# Designing an antibody Fv against a NifU domain protein

A tyrosine sits at the centre of this site, on a helix lined with aspartates and beside a strand of mixed hydrophobic and charged residues. The target is the NIF system FeS cluster assembly NifU C-terminal domain-containing protein from Thermoplasmata. All structures and binding outcomes here are computed, not measured.

Target sequence: MIKRIVEEFNKYRSPEAVTKLVSFDGNSIVVEFMGCFCHTCGVYDYVDDFRIMLEDAGIKTVVEKIKEVDNGLSAVFVVK

Starting Fv: VH: EVQLVESGGGLVQPGGSLRLSCAASEFTLSNYRMSWVRQAPGKGLEWVSVITRRGRTYYADSVKGRFTISRDNSKNTLYLQMNSLRAEDTGVYYCARQEKFYLGYWGQGTLVTVSS VL: DIQMTQSPSSLSASVGDRVTITCQASQDIRFPFNWYQQKPGKAPKLLIFDASKLHTGVPSRFSASGSGTDFTFTISSLQPEDIATYYCHQDGLHTQTFGQGTRLEIK

Modelled complex:
């Protein structure tokens, strides 16, 4: 299910924003967001878009953590 | 150069309402997350509200249910509707443009005084 | 729900002094962390973003570091124009938090 959400996200937002599923242990979903780093790209909005896509698929989450990585950011979504 | 100009502050009675405006120039306001931040006289900064690029809104607990952030993209203007005002809402209100990880551009602020 | 407490709340120092301000969070910082300067009667201005990165045009005498709950802001050699209040800040996805501020005076 989550891999399908990653594919759907990327289908409509690549190459500006591309996600990769890093891990899922049943409770924590770790996703890397890569792509445009300009201040006008609104990288937080892409993280929130992904959260909403999870919610629309029946997976309610909270964004637990965001940190910068080399060419993007890492976000941790925790299942409620 | 990027500019943000707040207006609409003034003196109001407790329980009253005000609408603050923030006129943006040299950028398209709807391409950025925009926040309101306030500062009581002699006190620190307190974040109030944000509107995202997609139009989603979030609020500090202290103002939730009383304040509404909005924008008019045709006027390139951000608003803060403040209802049920209390003495603790007194302060200078800044609008600020969200950069990637920080608030990079700030207006000069508009003073709101809630006093009988 | 995160609280950030700056120390000291105010200080006086001489030109040329090394000044250190700390910010302690009530729980681990989970979002990008920043420092702002606010001169009297002016809007705040970003100095340092993402814990340690200097914003464009900020003098190299300013630096910062930290992680987890403990963050430090330093002015290596205090200048007269550094009279201001300094704020730490966590920039969250939906909500944001500022420290209470540290007022810095010369003398």
């Amino acid at each position: 299910m989550i891999k399908r959400i990653v594919e759907e996200f990327n289908k409509y937002r690549s190459p500006e924003a591309v996600t990769k599923l890093v891990s899922f242990d049943g409770n924590s979903i770790v996703v890397e967001f890569m792509g445009c780093f300009c201040h006008t790209c609104g990288v937080y909005d892409y993280v929130d878009d992904f959260r909403i896509m999870l919610e629309d698929a029946g997976i309610k989450t909270v964004v637990e953590k965001i940190k910068e990585v080399d060419n993007g950011l890492s976000a941790v979504f925790v299942v409620k | 150069e990027v500019q943000l100009v707040e207006s609409g502050g003034g003196l109001v009675q407790p329980g009253g309402s005000l609408r603050l405006s923030c006129a943006a120039s040299e950028f398209t306001l709807s391409n950025y997350r925009m926040s309101w931040v306030r500062q009581a006289p002699g006190k620190g900064l307190e974040w109030v509200s944000v509107i995202t690029r997609r139009g989603r809104t979030y609020y500090a607990d202290s103002v939730k249910g009383r304040f509404t952030i909005s924008r008019d993209n045709s006027k390139n203007t951000l608003y803060l509707q403040m209802n049920s005002l209390r003495a603790e809402d007194t302060g200078v209100y800044y609008c600020a443009r969200q950069e990637k990880f920080y608030l990079g551009y700030w207006g000069q602020g508009t003073l709101v005084t809630v006093s009988s | 729900d995160i609280q950030m407490t700056q120390s000291p709340s105010s200080l006086s120092a001489s030109v040329g002094d090394r000044v250190t301000i700390t910010c302690q969070a009530s729980q681990d910082i989970r979002f990008p962390f920043n420092w702002y300067q606010q001169k009297p009667g002016k809007a705040p201005k970003l100095l340092i973003f993402d814990a340690s990165k200097l914003h464009t045009g900020v003098p190299s005498r300013f630096s910062a570091s930290g992680s987890g709950t403990d963050f430090t802001f330093t002015i290596s050699s205090l200048q007269p124009e550094d009279i201001a209040t300094y704020y730490c800040h966590q920039d969250g996805l939906h909500t944001q938090t500022f420290g209470q501020g540290t007022r810095l005076e010369i003398k």

Numbering is sequential along each chain, not by an antibody scheme. Binder residues are marked heavy or light, and unmarked residues are the target's. Each mutant is built on, and compared with, the best design so far, called the template.

## 1. Heavy Arg33→Asn + light Phe31→Trp

In our computational screen, this pair is predicted to weaken binding. In the template, heavy Arg33 lies against Tyr44 and forms a salt bridge with Asp45, while light Phe31 touches Ile66. The mutant cannot be placed reliably, so lost charge and added bulk both remain possible causes. The template stays.

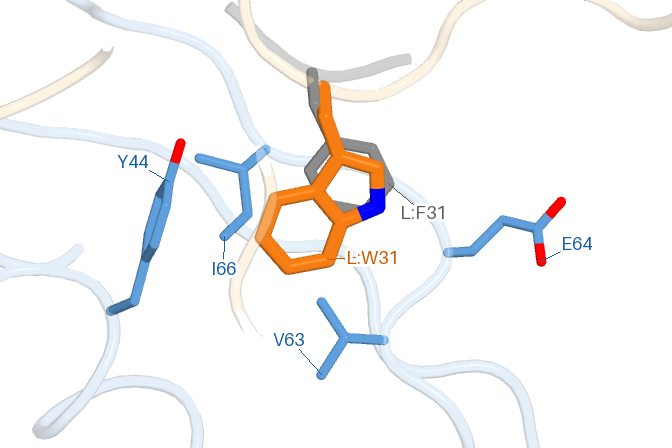
Light Phe31→Trp near target Tyr44, Val63, Glu64 and Ile66, with the old side chain gray, the new one orange and the target's residues blue. Here and below, any dashes link polar atoms that lie close in one sampled model; a bond that most other predictions lack is treated as absent in the text.

## 2. Light Gly92→Ile + light Leu93→Ile

With these edits, binding drops, per model. Light Ile93 keeps the leucine's contacts with Tyr44, Val47, Val63 and Ile66. Light Gly92 grazes Tyr44, whereas its replacement finds no stable partner. Either branched side chain might strain the loop, and the pair is set aside.

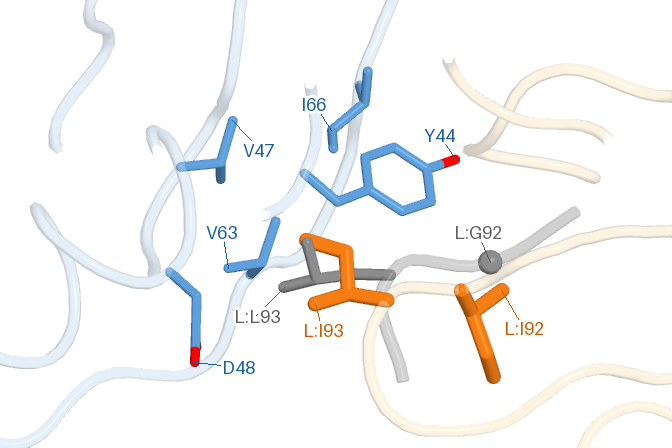
Light Gly92→Ile + light Leu93→Ile beside target Tyr44, Val47, Val63 and Ile66.

## 3. Heavy Arg54→Thr + heavy Glu99→Asn

These edits greatly weaken predicted binding. Heavy Arg54 pairs with Asp49, despite lying near the like-charged Arg13, and heavy Glu99 only brushes His39. No dependable complex emerges for the mutant. Losing the salt bridge is a plausible cause, but the edits are not separated. Neither is kept.

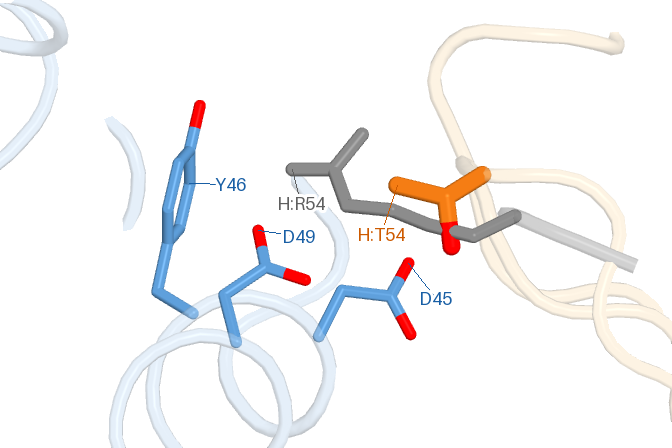
Heavy Arg54→Thr near target Asp45, Tyr46 and Asp49.

## 4. Light Arg30→Ser

Seemingly, this mutant's computed affinity is about the same as the template's. Serine trades the arginine's salt bridge with Glu64 for a hydrogen bond to that residue's backbone. The Lys65 contact and a main-chain hydrogen bond with Ile66 survive, suggesting that the charge is dispensable. The template stays.

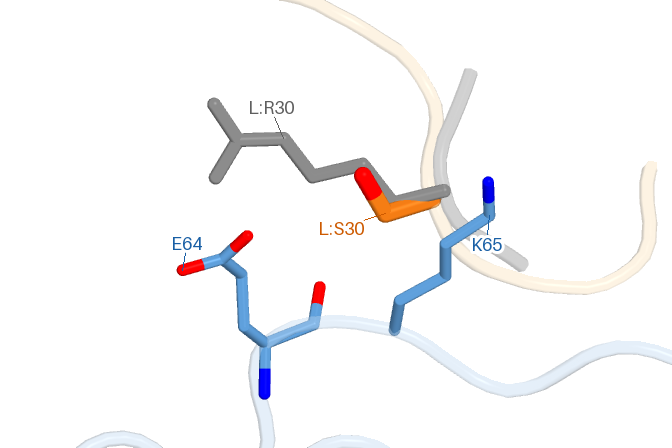
Light Arg30→Ser beside target Glu64 and Lys65.

## 5. Heavy Arg53→Leu + heavy Lys100→Arg

Our screen predicts that this pair leaves binding essentially unchanged. Heavy Leu53 still meets Gly42 and Asp45 but loses the salt bridge to the latter. Heavy Lys100 touches Val43, whereas the arginine reaches His39 and pairs with Glu68. Loss and gain may cancel, and neither edit is adopted.

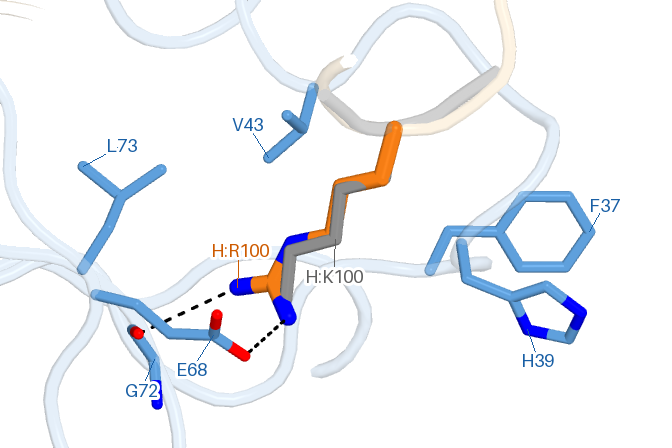
Heavy Lys100→Arg among target residues including His39, Val43 and Glu68.

## 6. Heavy Phe101→Arg

With arginine here, binding drops sharply, per model. Heavy Phe101, in CDR-H3, rests against Tyr44 and Glu68, and the mutant has no trustworthy bound arrangement. Even with an acid nearby, a flexible cation is probably a poor substitute for a flat ring against the tyrosine. Phenylalanine stays.

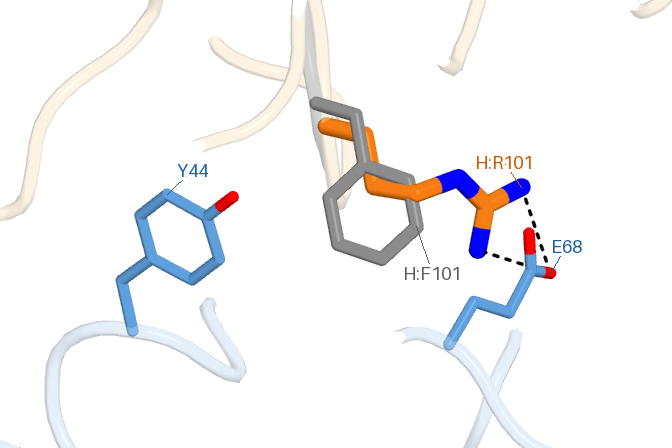
Heavy Phe101→Arg beside target Tyr44 and Glu68.

## 7. Light Leu93→Ile

This edit strengthens predicted binding. Isoleucine covers the same hydrophobic patch of Tyr44, Val47, Val63 and Ile66, and also reaches Asp48. Elsewhere, heavy Phe101 meets Val43 and light Phe31 meets Lys65. Branching closer to the backbone may fit the patch better, and the result points to light Gly92→Ile as the liability in mutant 2. This mutant becomes the template.

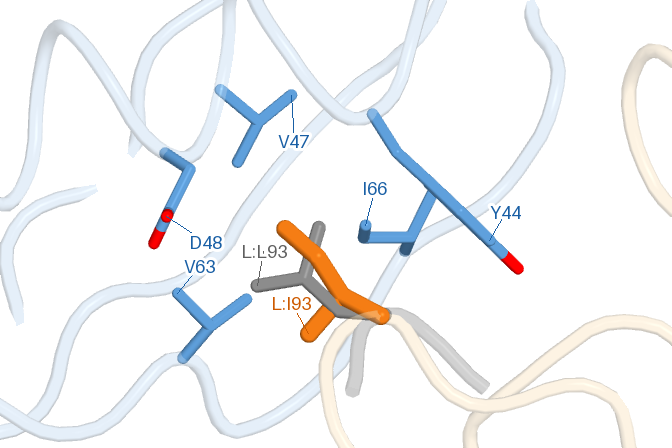
Light Leu93→Ile among target Tyr44, Val47, Asp48, Val63 and Ile66.

## 8. Heavy Gln98→Glu

This mutant's modelled affinity appears lower than the template's. Heavy Gln98 has no lasting target contact, and glutamate only skims Tyr44. Heavy Phe101 picks up Leu73 while heavy Arg53 leaves Gly42. These shifts explain little, though an acidic site may disfavor extra negative charge. Glutamine stays.

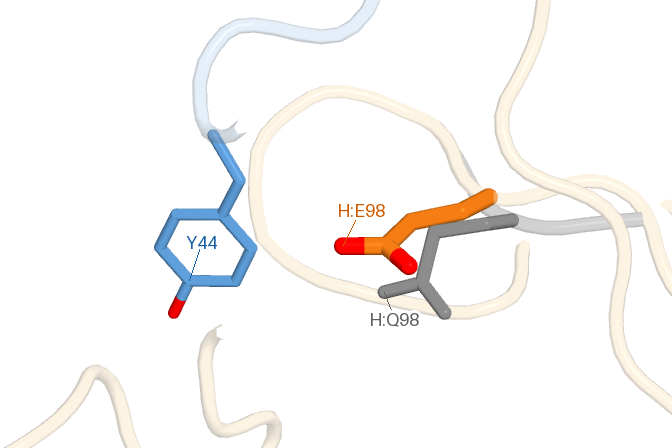
Heavy Gln98→Glu near target Tyr44.

## 9. Light Lys53→Arg + light Asp91→Lys

In the screen, this pair is predicted to weaken binding severely. Light Lys53 forms a salt bridge with Glu68, and light Asp91 makes a backbone hydrogen bond to Tyr44. The mutant's placement is too uncertain to read. The charge reversal is the more drastic edit, but its effect is not isolated. Both are dropped.

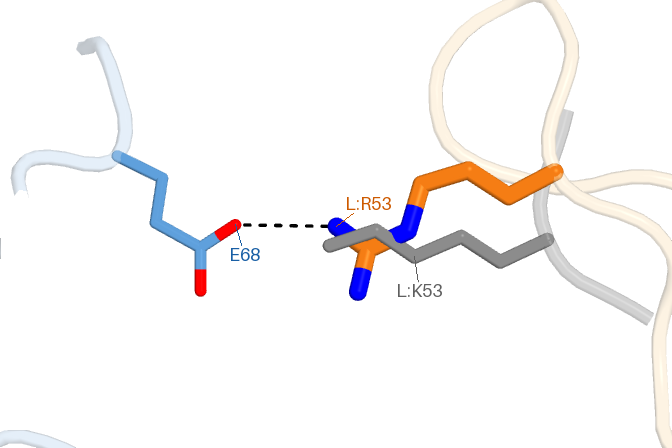
Light Lys53→Arg beside target Glu68.

## 10. Light Arg30→Ser + light His94→Leu

With these edits, binding falls steeply, per model, and no convincing complex results. Light His94 hydrogen-bonds to Asp48 and leans on Arg51, a polar setting where a leucine side chain has no bond to offer. Since light Arg30→Ser alone is neutral on the earlier template, losing the histidine is the likelier cause. The template stays.

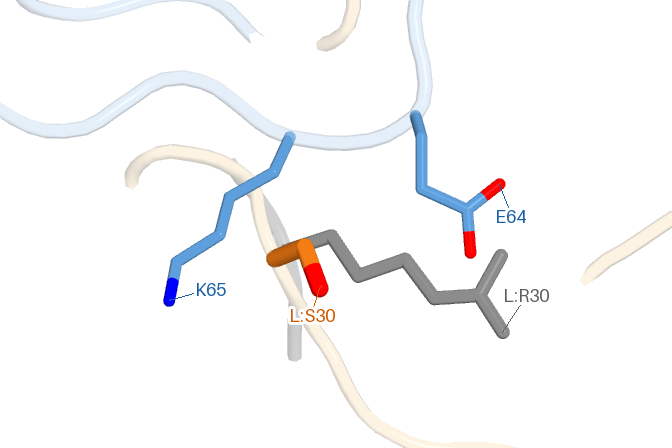
Light Arg30→Ser near target Glu64 and Lys65.

## 11. Heavy Tyr32→Lys

This edit leaves predicted binding much as it is. Heavy Tyr32 holds no consistent contact in this template, and lysine merely grazes Thr40, while heavy Arg53 slips off Gly42. The position looks peripheral, and tyrosine is retained.

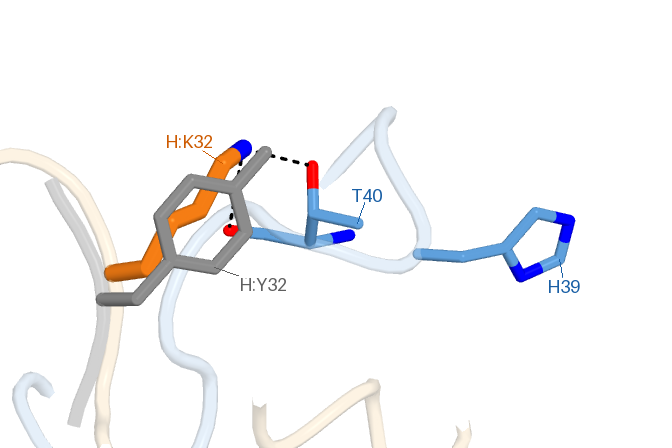
Heavy Tyr32→Lys near target His39 and Thr40.

## 12. Heavy Arg53→Tyr + light Phe31→Tyr

Seemingly, this mutant's predicted affinity roughly matches the template's. Heavy Tyr53 gives up Gly42 and exchanges the Asp45 salt bridge for a backbone hydrogen bond. Light Phe31 lies along Val63 to Ile66; tyrosine there contacts Tyr44 and Ile66 and bonds to the Val63 backbone. Light Asp91 loses its bond to Tyr44. The changes may balance, and the template stays.

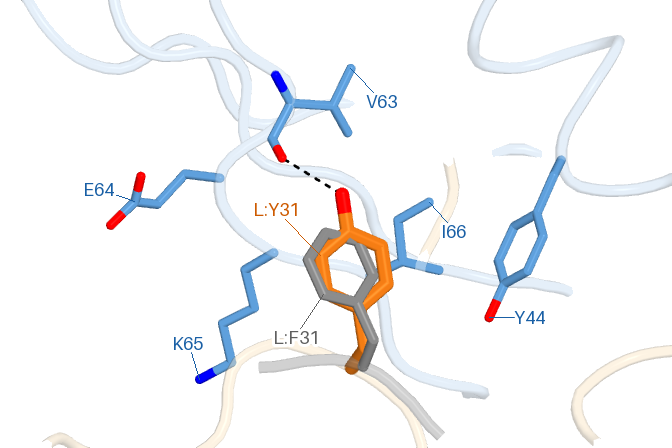
Light Phe31→Tyr beside target Tyr44 and Val63 through Ile66.

## 13. Heavy Tyr32→Phe + heavy Arg33→Tyr

Our screen predicts that this pair weakens binding. Heavy Phe32 gains a contact with Cys41. Heavy Tyr33 stays against Tyr44 but replaces the Asp45 salt bridge with hydrogen bonds, and heavy Phe101 loses Val43. Together with mutant 1, this hints that the arginine's charge matters, though neither mutant isolates it. Both edits are discarded.

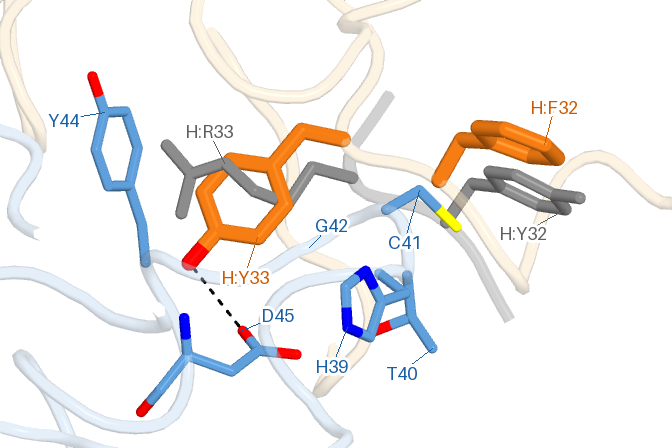
Heavy Tyr32→Phe + heavy Arg33→Tyr near target Thr40, Cys41, Tyr44 and Asp45.

## 14. Light Arg30→Asn + light Asp91→Met

With this pair, binding rises, per model. Light Asn30 loses Glu64 but keeps Lys65 and the main-chain bond with Ile66. Light Met91 retains the backbone bond to Tyr44 and now also presses against that residue, as does light Pro32. Replacing an acid with a nonpolar chain plausibly suits the ring, although credit cannot be divided. Both edits enter the template.

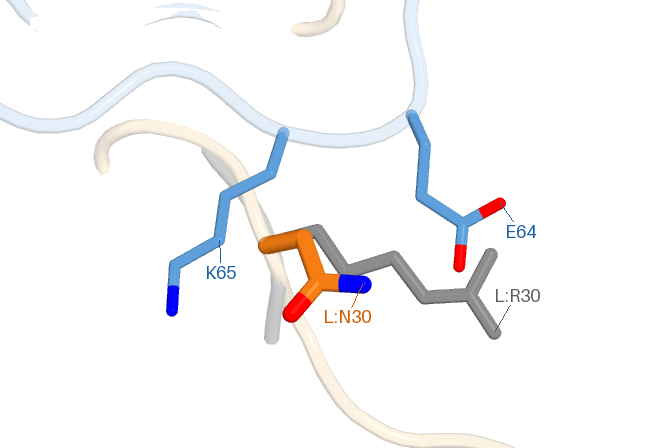
Light Arg30→Asn beside target Glu64 and Lys65.

## 15. Light Asn30→Tyr

This edit weakens predicted binding. Tyrosine preserves the Lys65 contact and the Ile66 bond and adds contact with Glu64, while heavy Phe101 loses touch with Leu73. The contacts do not clearly explain the decline. Asparagine stays.

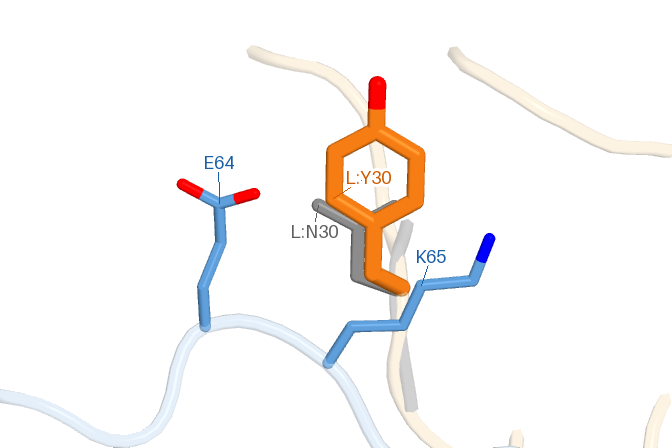
Light Asn30→Tyr beside target Glu64 and Lys65.

## 16. Heavy Arg53→Tyr + light Asn30→Ser

This mutant's computed affinity appears lower than the template's. Light Ser30 reproduces the asparagine's contacts. Heavy Tyr53 again forfeits Gly42 and the Asp45 salt bridge, and heavy Arg33 sits less snugly on Asp45. New hydrogen bonds from CDR-H2 to that aspartate apparently fail to compensate, though either edit could be responsible. The template stays.

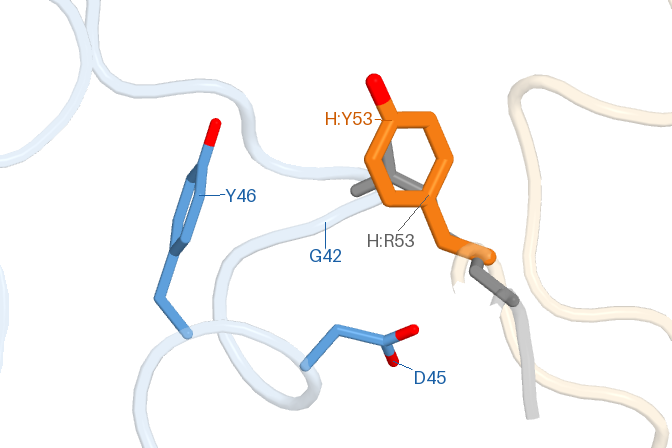
Heavy Arg53→Tyr near target Gly42, Asp45 and Tyr46.

## 17. Heavy Thr52→Asp + light Asp50→Leu

In our screen, this pair is predicted to strengthen binding. Light Asp50 sits near the like-charged Glu68, whereas leucine rests against it, presumably relieving repulsion. Heavy Thr52 hardly reaches Asp45; aspartate makes contact but brings negative charge close to Asp45 and Asp48. Meanwhile, heavy Arg56 gains a hydrogen bond to the Asp45 backbone and closer contact with Asp48, and heavy Lys100 loses a salt bridge to Glu68. Neither edit is isolated, and both are kept.

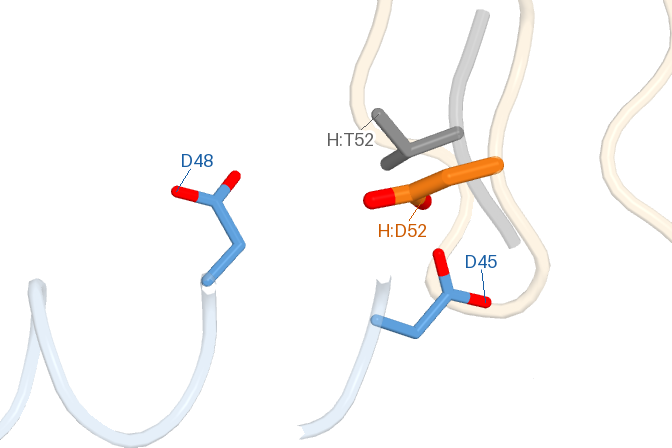
Heavy Thr52→Asp beside target Asp45 and Asp48.

## The final design

Mutant 17 is the best overall, with a confidently modelled interface and far stronger predicted binding than the start. It carries heavy Thr52→Asp + light Arg30→Asn + light Asp50→Leu + light Asp91→Met + light Leu93→Ile.

Final Fv: VH: EVQLVESGGGLVQPGGSLRLSCAASEFTLSNYRMSWVRQAPGKGLEWVSVIDRRGRTYYADSVKGRFTISRDNSKNTLYLQMNSLRAEDTGVYYCARQEKFYLGYWGQGTLVTVSS VL: DIQMTQSPSSLSASVGDRVTITCQASQDINFPFNWYQQKPGKAPKLLIFLASKLHTGVPSRFSASGSGTDFTFTISSLQPEDIATYYCHQMGIHTQTFGQGTRLEIK

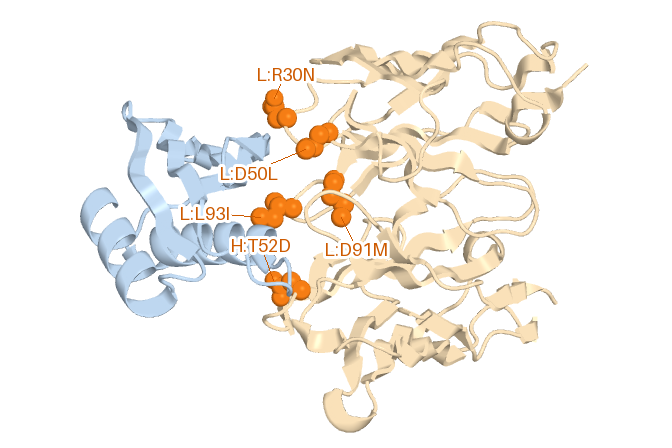
The final complex, with the target pale blue, the binder pale orange and side chains that differ from the start as orange spheres.

## What this target wants

The predictions favor nonpolar side chains around Tyr44: a ring at heavy 101, isoleucine at light 93 and, on paired evidence, methionine at light 91. Along Asp45, Asp48 and Asp49, they favor cations and hydrogen-bond donors, notably heavy Arg33, heavy Arg54 and light His94, although each is only edited in a pair. Heavy Arg56 and heavy Tyr58 also engage these acids but are untested.

At the strand, light 30 keeps its main-chain bond to Ile66 with varied side chains, and asparagine is preferred to tyrosine. Beside Glu68, the favored design has a neutral light Leu50 and a positive light Lys53.

The predictions argue against arginine at heavy 101, glutamate at heavy 98 and, by inference, isoleucine in place of light Gly92. New acids deserve caution at this acidic site, but heavy Asp52 suggests that one can be accommodated among the arginines of CDR-H2.